# Nanobody mutations at the CutA interface

The target was divalent-cation tolerance protein CutA.

Target sequence: MAEILTVLTTTGSQEEAQTLAAGAIERRVAACAQISGPVTSVYRWEGTVQTDAEWQVLFKTSGQRYEALETYLREAHSYDVPEIVATEVVRGSADYLRWVAEETRPAQPS

Starting nanobody, numbered sequentially along its chain: QVQLQESGGGLVQAGGSLRLSCAASGRTDSIYAMGWFRQAPGKEREFVATISWRKGITYYTDSVKGRFTISRDNAKNTVYLQMNSLKPDDTAVYYCAADGNAFFFAYNPDKYDYWGQGTQVTVSS

Every structure and binding outcome described here was computed, and none was measured.

## CDR3 and its neighbouring loops

The first mutant was p.Ala102Pro/p.Tyr107Ile/p.Tyr112Phe. In the binder's CDR3, Ala102 lay against target Trp45 and shared a backbone hydrogen bond with target Asp80, Tyr107 met target Ser13, and Tyr112 had no stable contact. The model indicated that the mutations left the interface about as strong, so the starting design remained the running best. Pro102 added a backbone bond to target Val81, perhaps offset by lost contacts with target Ser13, Tyr43 and Trp45.

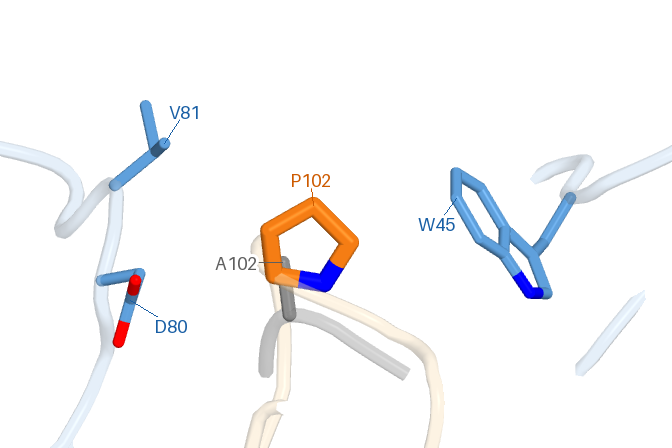
The p.Ala102Pro site, with the old side chain in gray, the new one in orange, and target Trp45, Asp80 and Val81 in blue. Only one of the repeated predictions is pictured each time, with dashes for its possible hydrogen bonds; only those that persist from model to model count as bonds in the text.

Next, p.Tyr32Trp/p.Phe105Leu/p.Tyr107Phe was examined. Tyr32 in CDR1 had touched target Trp45 and Asp80, Phe105 target Gly12, Asp52 and Glu54, and Tyr107 target Ser13. Predicted binding was diminished. The mutant could not be placed reliably, leaving no contacts to explain the loss.

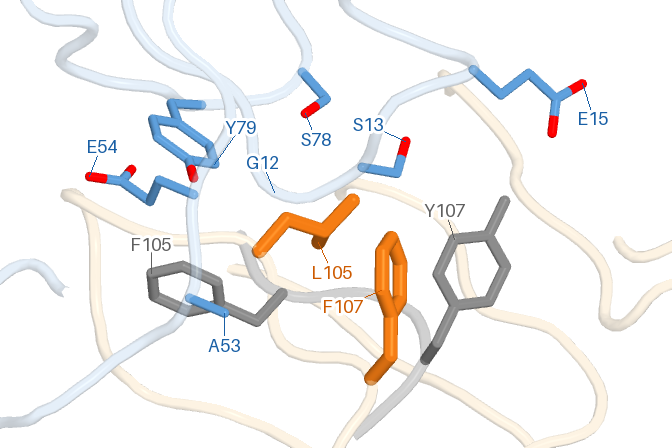
Mutations p.Phe105Leu/p.Tyr107Phe near target Gly12, Ser13, Glu54 and Tyr79.

Mutant p.Lys55Glu/p.Ala102Val/p.Phe104Tyr altered CDR2's Lys55, which hydrogen-bonded to the backbone of target Arg74, His77 and Tyr79, along with Ala102 beside target Trp45 and Phe104 on target Ser78 and Tyr79. Per the model, it probably lowered affinity greatly. No dependable pose emerged, but glutamate cannot donate lysine's hydrogen bonds, which may have contributed.

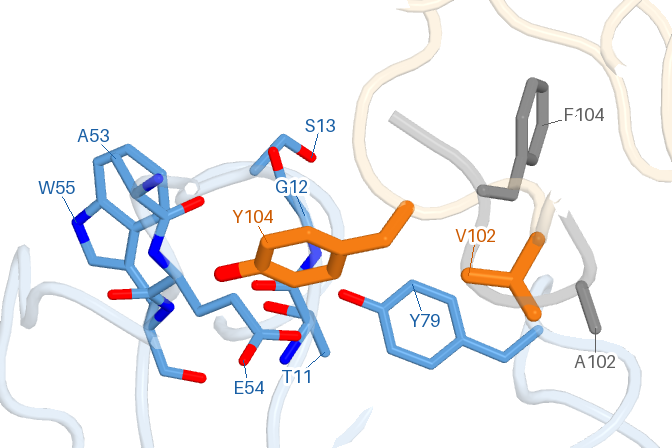
Mutations p.Ala102Val/p.Phe104Tyr laid onto the earlier design's pose, with target Gly12, Glu54 and Tyr79.

In p.Gly100Lys/p.Phe105Trp, the original glycine had bonded through its backbone to target Trp45, and the phenylalanine had rested on target Gly12, Asp52 and Glu54. The model said the pair weakened the interface. The binding geometry was uncertain, though either larger side chain might have crowded the loop.

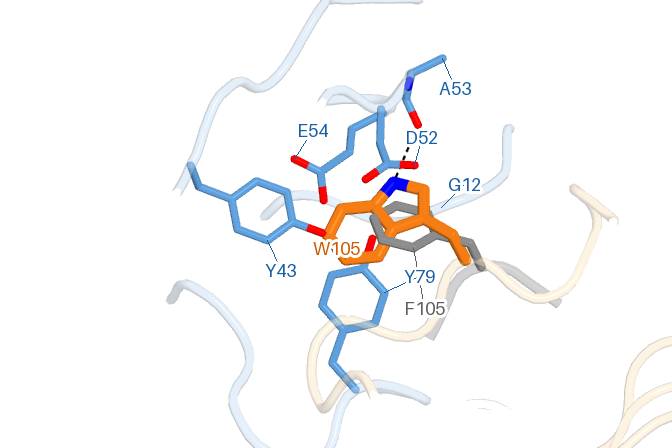
Mutation p.Phe105Trp among target Tyr43, Asp52, Glu54 and Tyr79.

Mutant p.Tyr32Trp/p.Asn101Met/p.Lys111Leu was then examined. Tyr32 and Asn101 had both touched target Trp45, Asn101 had hydrogen-bonded to target Tyr43, and Lys111 had engaged target Gln50 and Asp52. Computed binding was sharply diminished, with no trustworthy pose. Hydrophobic replacements would forfeit the polar bonds of Asn101 and Lys111, a plausible but unisolated cause.

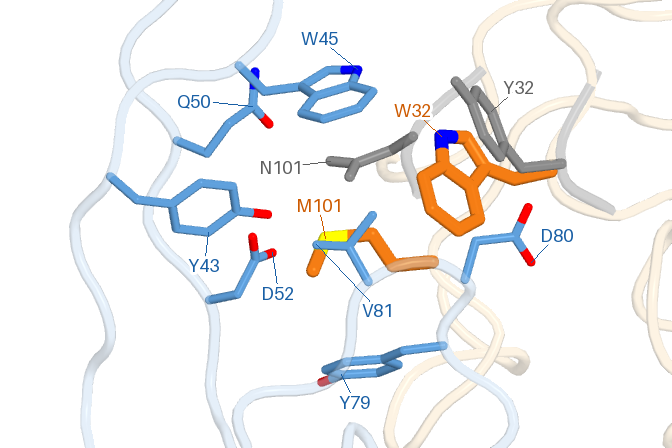
Mutations p.Tyr32Trp/p.Asn101Met superimposed on the earlier design's pose, with target Tyr43, Trp45 and Asp80.

## CDR2 and the adjoining CDR3 surface

Mutant p.Arg54Lys/p.Tyr59Asn changed an arginine salt-bridged to target Asp80 and a tyrosine hydrogen-bonded to target Glu16. According to the model, affinity probably fell. The new contacts were unresolved; lysine kept the charge, whereas the shorter asparagine may have failed to reach its partner.

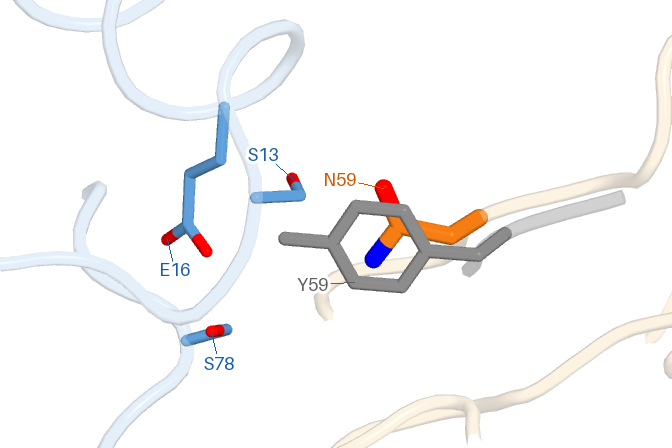
Mutation p.Tyr59Asn beside target Ser13, Glu16 and Ser78.

In p.Gly100Ser/p.Asn108Gly, only Gly100 had held a steady contact, its backbone bond to target Trp45. The model reported a weaker interface and settled on no clear arrangement. Removing one glycine and adding another could have changed the shape that CDR3 preferred.

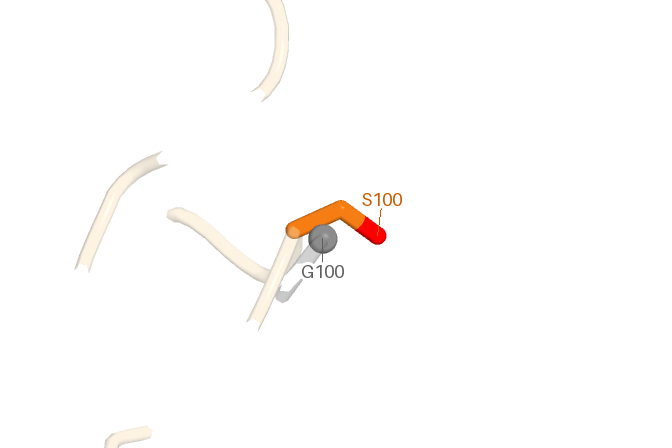
The p.Gly100Ser site, with no target residue near enough to be drawn.

The next mutant examined was p.Arg54Ser/p.Asp99Ser/p.Ala106Ser. Arg54 had paired with target Asp80, while Asp99 and Ala106 had lacked consistent contacts. Predicted binding was essentially unaffected, and the mutations were not kept. Ser54 hydrogen-bonded to target Asp80, Ser106 grazed target Asp52, and binder Ser52 settled against target Ser78, while several contacts with target Trp45 disappeared. The salt bridge therefore seemed replaceable.

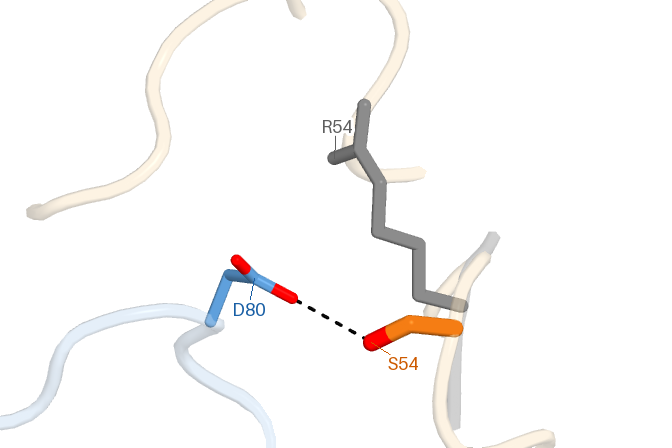
Mutation p.Arg54Ser next to target Asp80.

Mutant p.Ser52Glu/p.Phe105Lys put charges in place of Ser52, which brushed target Ser78, and Phe105, which lay on target Gly12, Asp52 and Glu54. Per the model, this probably lowered affinity. No reliable complex was obtained, but nearby target acids were apparently not enough to make this lysine-bearing combination favorable.

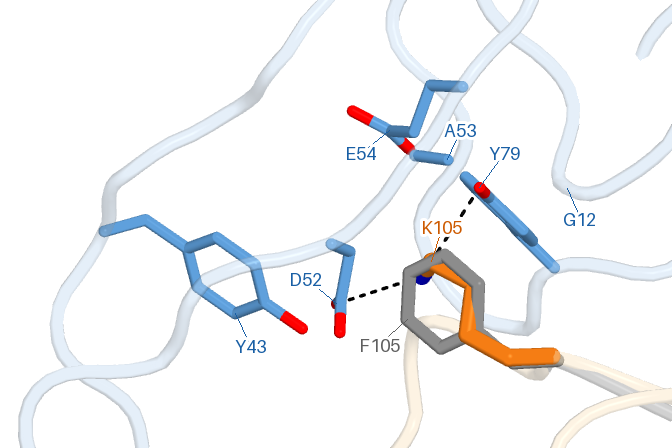
Mutation p.Phe105Lys with target Gly12, Asp52 and Glu54.

With p.Tyr59Leu/p.Asn101Tyr, the binder exchanged the side chains that hydrogen-bonded to target Glu16 and Tyr43, respectively. The model indicated a weakened interface, without a well-defined pose. Loss of the hydroxyl at position 59 or added bulk at 101 could have been responsible.

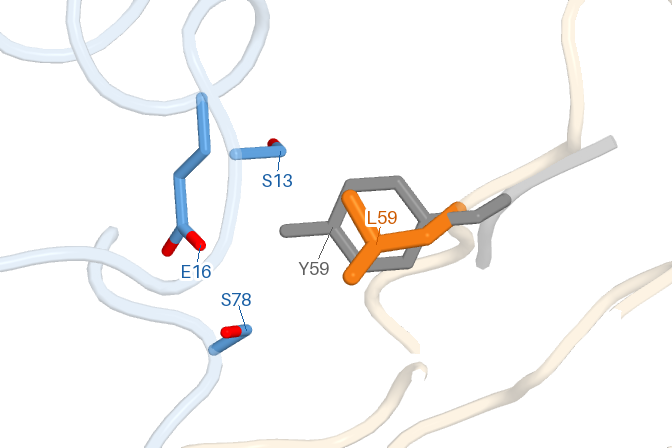
Mutation p.Tyr59Leu near target Ser13, Glu16 and Ser78.

Mutant p.Ile57Phe/p.Tyr107Arg was examined next. Ile57 had sat against target Ala76 and Ser78, and Tyr107 against target Ser13. Predicted binding was enhanced, and this mutant became the running best. Phe57 kept both contacts and added target His77, suggesting that the broad ring covered the end of this helix better, although its effect was not separated from that of Arg107, which only skimmed target Ser13. Elsewhere, binder Arg54 lost its salt bridge, Tyr32 and Tyr59 lost some packing, and Asp113 approached the like-charged target Glu46.

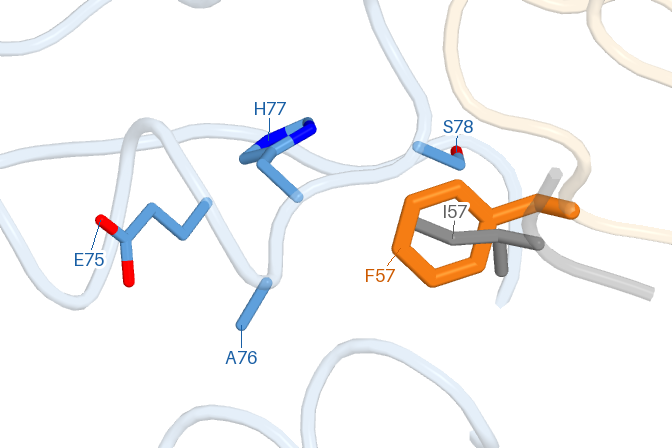
Mutation p.Ile57Phe with target Glu75, Ala76, His77 and Ser78.

## CDR3 against the target's strands and loops

On that new background, p.Asn101Arg/p.Lys111Arg/p.Asp113Ile replaced Asn101 on target Trp45, Lys111 bonded to target Gln50, Thr51 and Asp52, and Asp113 near target Glu46. By the model's estimate, affinity probably dropped. Yet both arginines formed salt bridges with target Asp52, Arg101 hydrogen-bonded to target Tyr43 and Gln50, and the like-charge pairing vanished. These contacts did not explain the result.

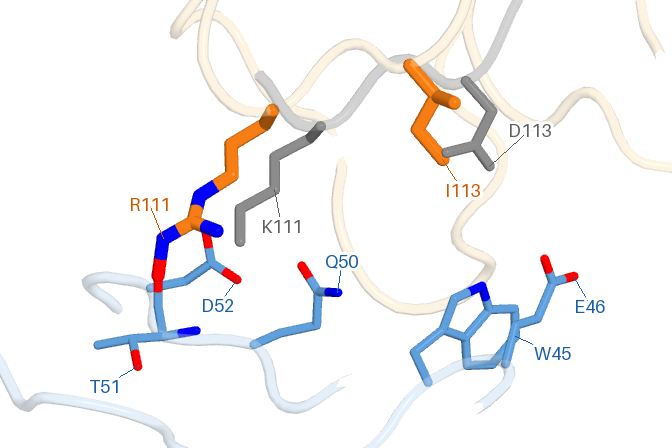
Mutations p.Lys111Arg/p.Asp113Ile with target Glu46, Gln50, Thr51 and Asp52.

In p.Gly100Val/p.Phe103Val, Gly100 had lightly touched target Trp45, and Phe103 had nestled against target Trp45 and Val81. The model said the interface was greatly weakened, and gave no credible placement. Valine may have been too small to replace the ring and too restrictive to replace the glycine.

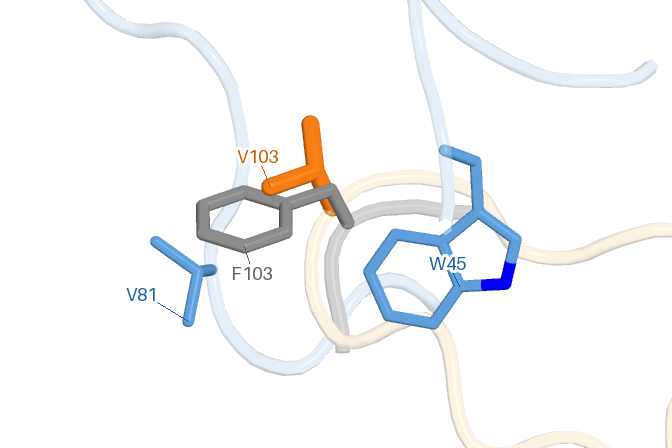
Mutation p.Phe103Val beside target Trp45 and Val81.

Then p.Tyr32Arg/p.Tyr59Asn/p.Phe104Val was examined. In the running best, Tyr32 touched target Asp80, Tyr59 bonded to target Glu16, and Phe104 now lay over target Asp52, Glu54 and Tyr79. Modelled binding was severely diminished. The pose was indeterminate, but removing three aromatic rings at once plausibly spoiled the fit.

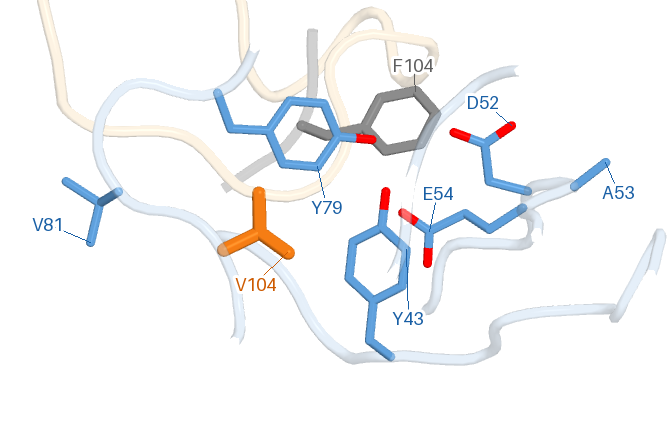
Mutation p.Phe104Val among target Tyr43, Asp52, Glu54 and Tyr79.

Mutant p.Ala102Pro/p.Phe104Arg/p.Asp110Glu changed Ala102, backbone-bonded to target Asp80 and Val81; Phe104, over target Asp52, Glu54 and Tyr79; and Asp110, which had no lasting contact. Per the model, it probably boosted affinity by a large margin, and it became the running best. Arg104 formed salt bridges with target Asp52 and Glu54 while lying against target Tyr43 and Tyr79. Pro102 retained the backbone bonds and added packing on target Trp45 and Val81, and Glu110 remained unengaged. Arginine's flat, positive group suits an acidic site lined by aromatic rings, and proline may have steadied the loop. Because Pro102 had appeared earlier without net gain, Arg104 was the likelier main contributor, though no mutant isolated it.

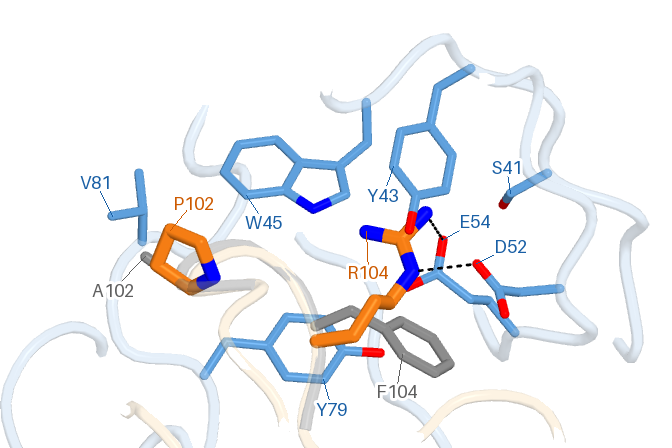
Mutations p.Ala102Pro/p.Phe104Arg with target Tyr43, Trp45, Asp52, Glu54, Tyr79 and Val81.

From this design, p.Asp99Ser/p.Arg107Tyr replaced Asp99, which had no steady partner on the target, and Arg107, at the edge of target Ser13. The model indicated that the pair weakened the interface. Ser99 likewise made no stable contact, and Tyr107 merely brushed target Gly12 and Ser13. The contacts offered no explanation, although Arg107 might have supplied longer-range attraction to this acidic surface.

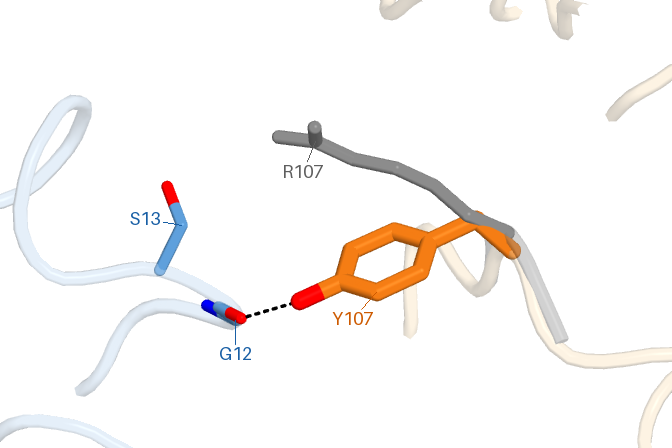
Mutation p.Arg107Tyr near target Gly12 and Ser13.

Mutant p.Pro102Leu/p.Phe103Tyr/p.Arg107Tyr was also examined. Pro102 and Phe103 had both rested on target Trp45 and Val81, and Arg107 had grazed target Ser13. Predicted binding was greatly diminished. Leu102 and Tyr103 kept the same partners and Tyr107 lay against target Ser13, so lost contacts did not account for it. A looser backbone, a hydroxyl in a nonpolar site or the missing charge may have mattered.

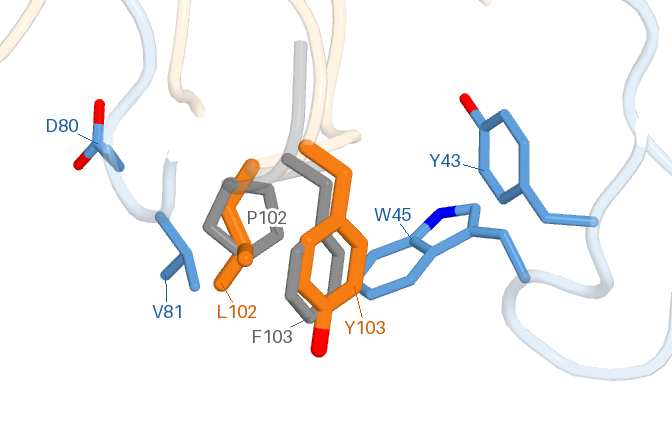
Mutations p.Pro102Leu/p.Phe103Tyr with target Tyr43, Trp45, Asp80 and Val81.

In p.Gly100Val/p.Phe105Thr, Gly100 had been in slight contact with target Trp45, and Phe105 by now covered target Ser78 and Tyr79. According to the model, affinity probably fell steeply. Val100 stayed marginal to target Trp45, and Thr105 scarcely reached the ring's former partners. Reduced packing or loop strain was a likely cause, and a restored salt bridge from binder Arg54 to target Asp80 did not compensate.

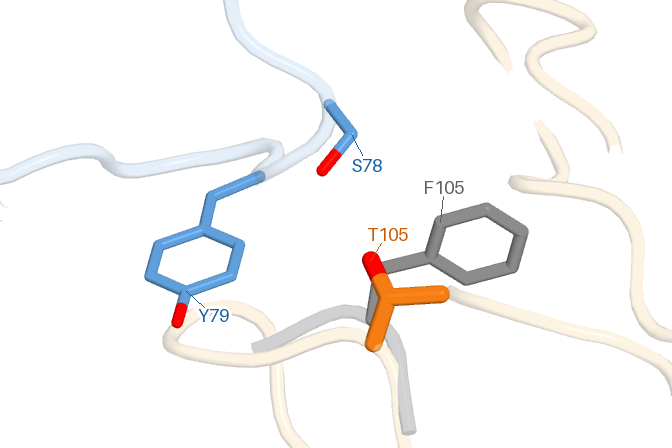
Mutation p.Phe105Thr beside target Ser78 and Tyr79.

## The interface as a whole

The best design overall carried p.Ile57Phe/p.Ala102Pro/p.Phe104Arg/p.Tyr107Arg/p.Asp110Glu. It was predicted to bind far better than the starting nanobody, and its interface was modelled with confidence.

Final sequence: QVQLQESGGGLVQAGGSLRLSCAASGRTDSIYAMGWFRQAPGKEREFVATISWRKGFTYYTDSVKGRFTISRDNAKNTVYLQMNSLKPDDTAVYYCAADGNPFRFARNPEKYDYWGQGTQVTVSS

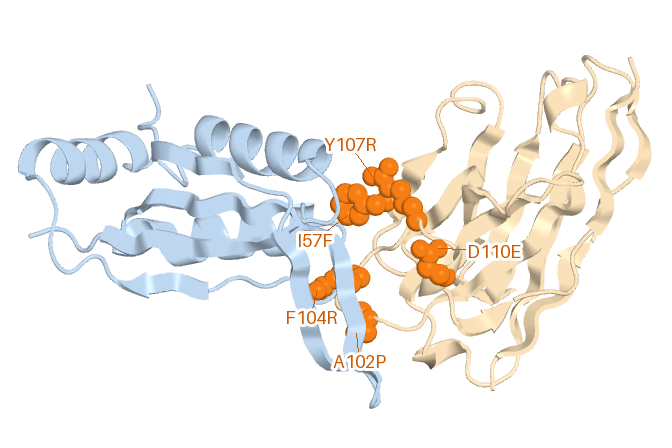
The final complex, with the target in pale blue, the binder in pale orange and side chains that differ from the start as orange spheres.

The predictions favored an interface carried mainly by binder residues 101 to 105. Its preferred form had Asn101 hydrogen-bonded to target Tyr43, nonpolar Pro102 and Phe103 on target Trp45 and Val81, and backbone bonds from position 102 to target Asp80 and Val81. Positive Arg104 bridged target Asp52 and Glu54, and aromatic Phe105 covered target Ser78 and Tyr79. Around this core, the favored design placed a ring at 57 against target Ala76 to Ser78, Lys55 against the neighbouring target backbone, Tyr32 on target Asp80 and Lys111 at target Asp52. Arginine also appeared preferable to tyrosine at 107.

The predictions disfavored every mutant that replaced binder Gly100, Asn101, Phe103 or Phe105, and likewise Tyr32, Lys55, Tyr59 or Lys111. Since mutations always came in groups, these positions are best treated as risky to change rather than individually essential. Extra salt bridges alone did not ensure better predicted binding. The models favored positive charge placed where target acids and aromatic rings met, with the loop's glycine and its nonpolar packing preserved.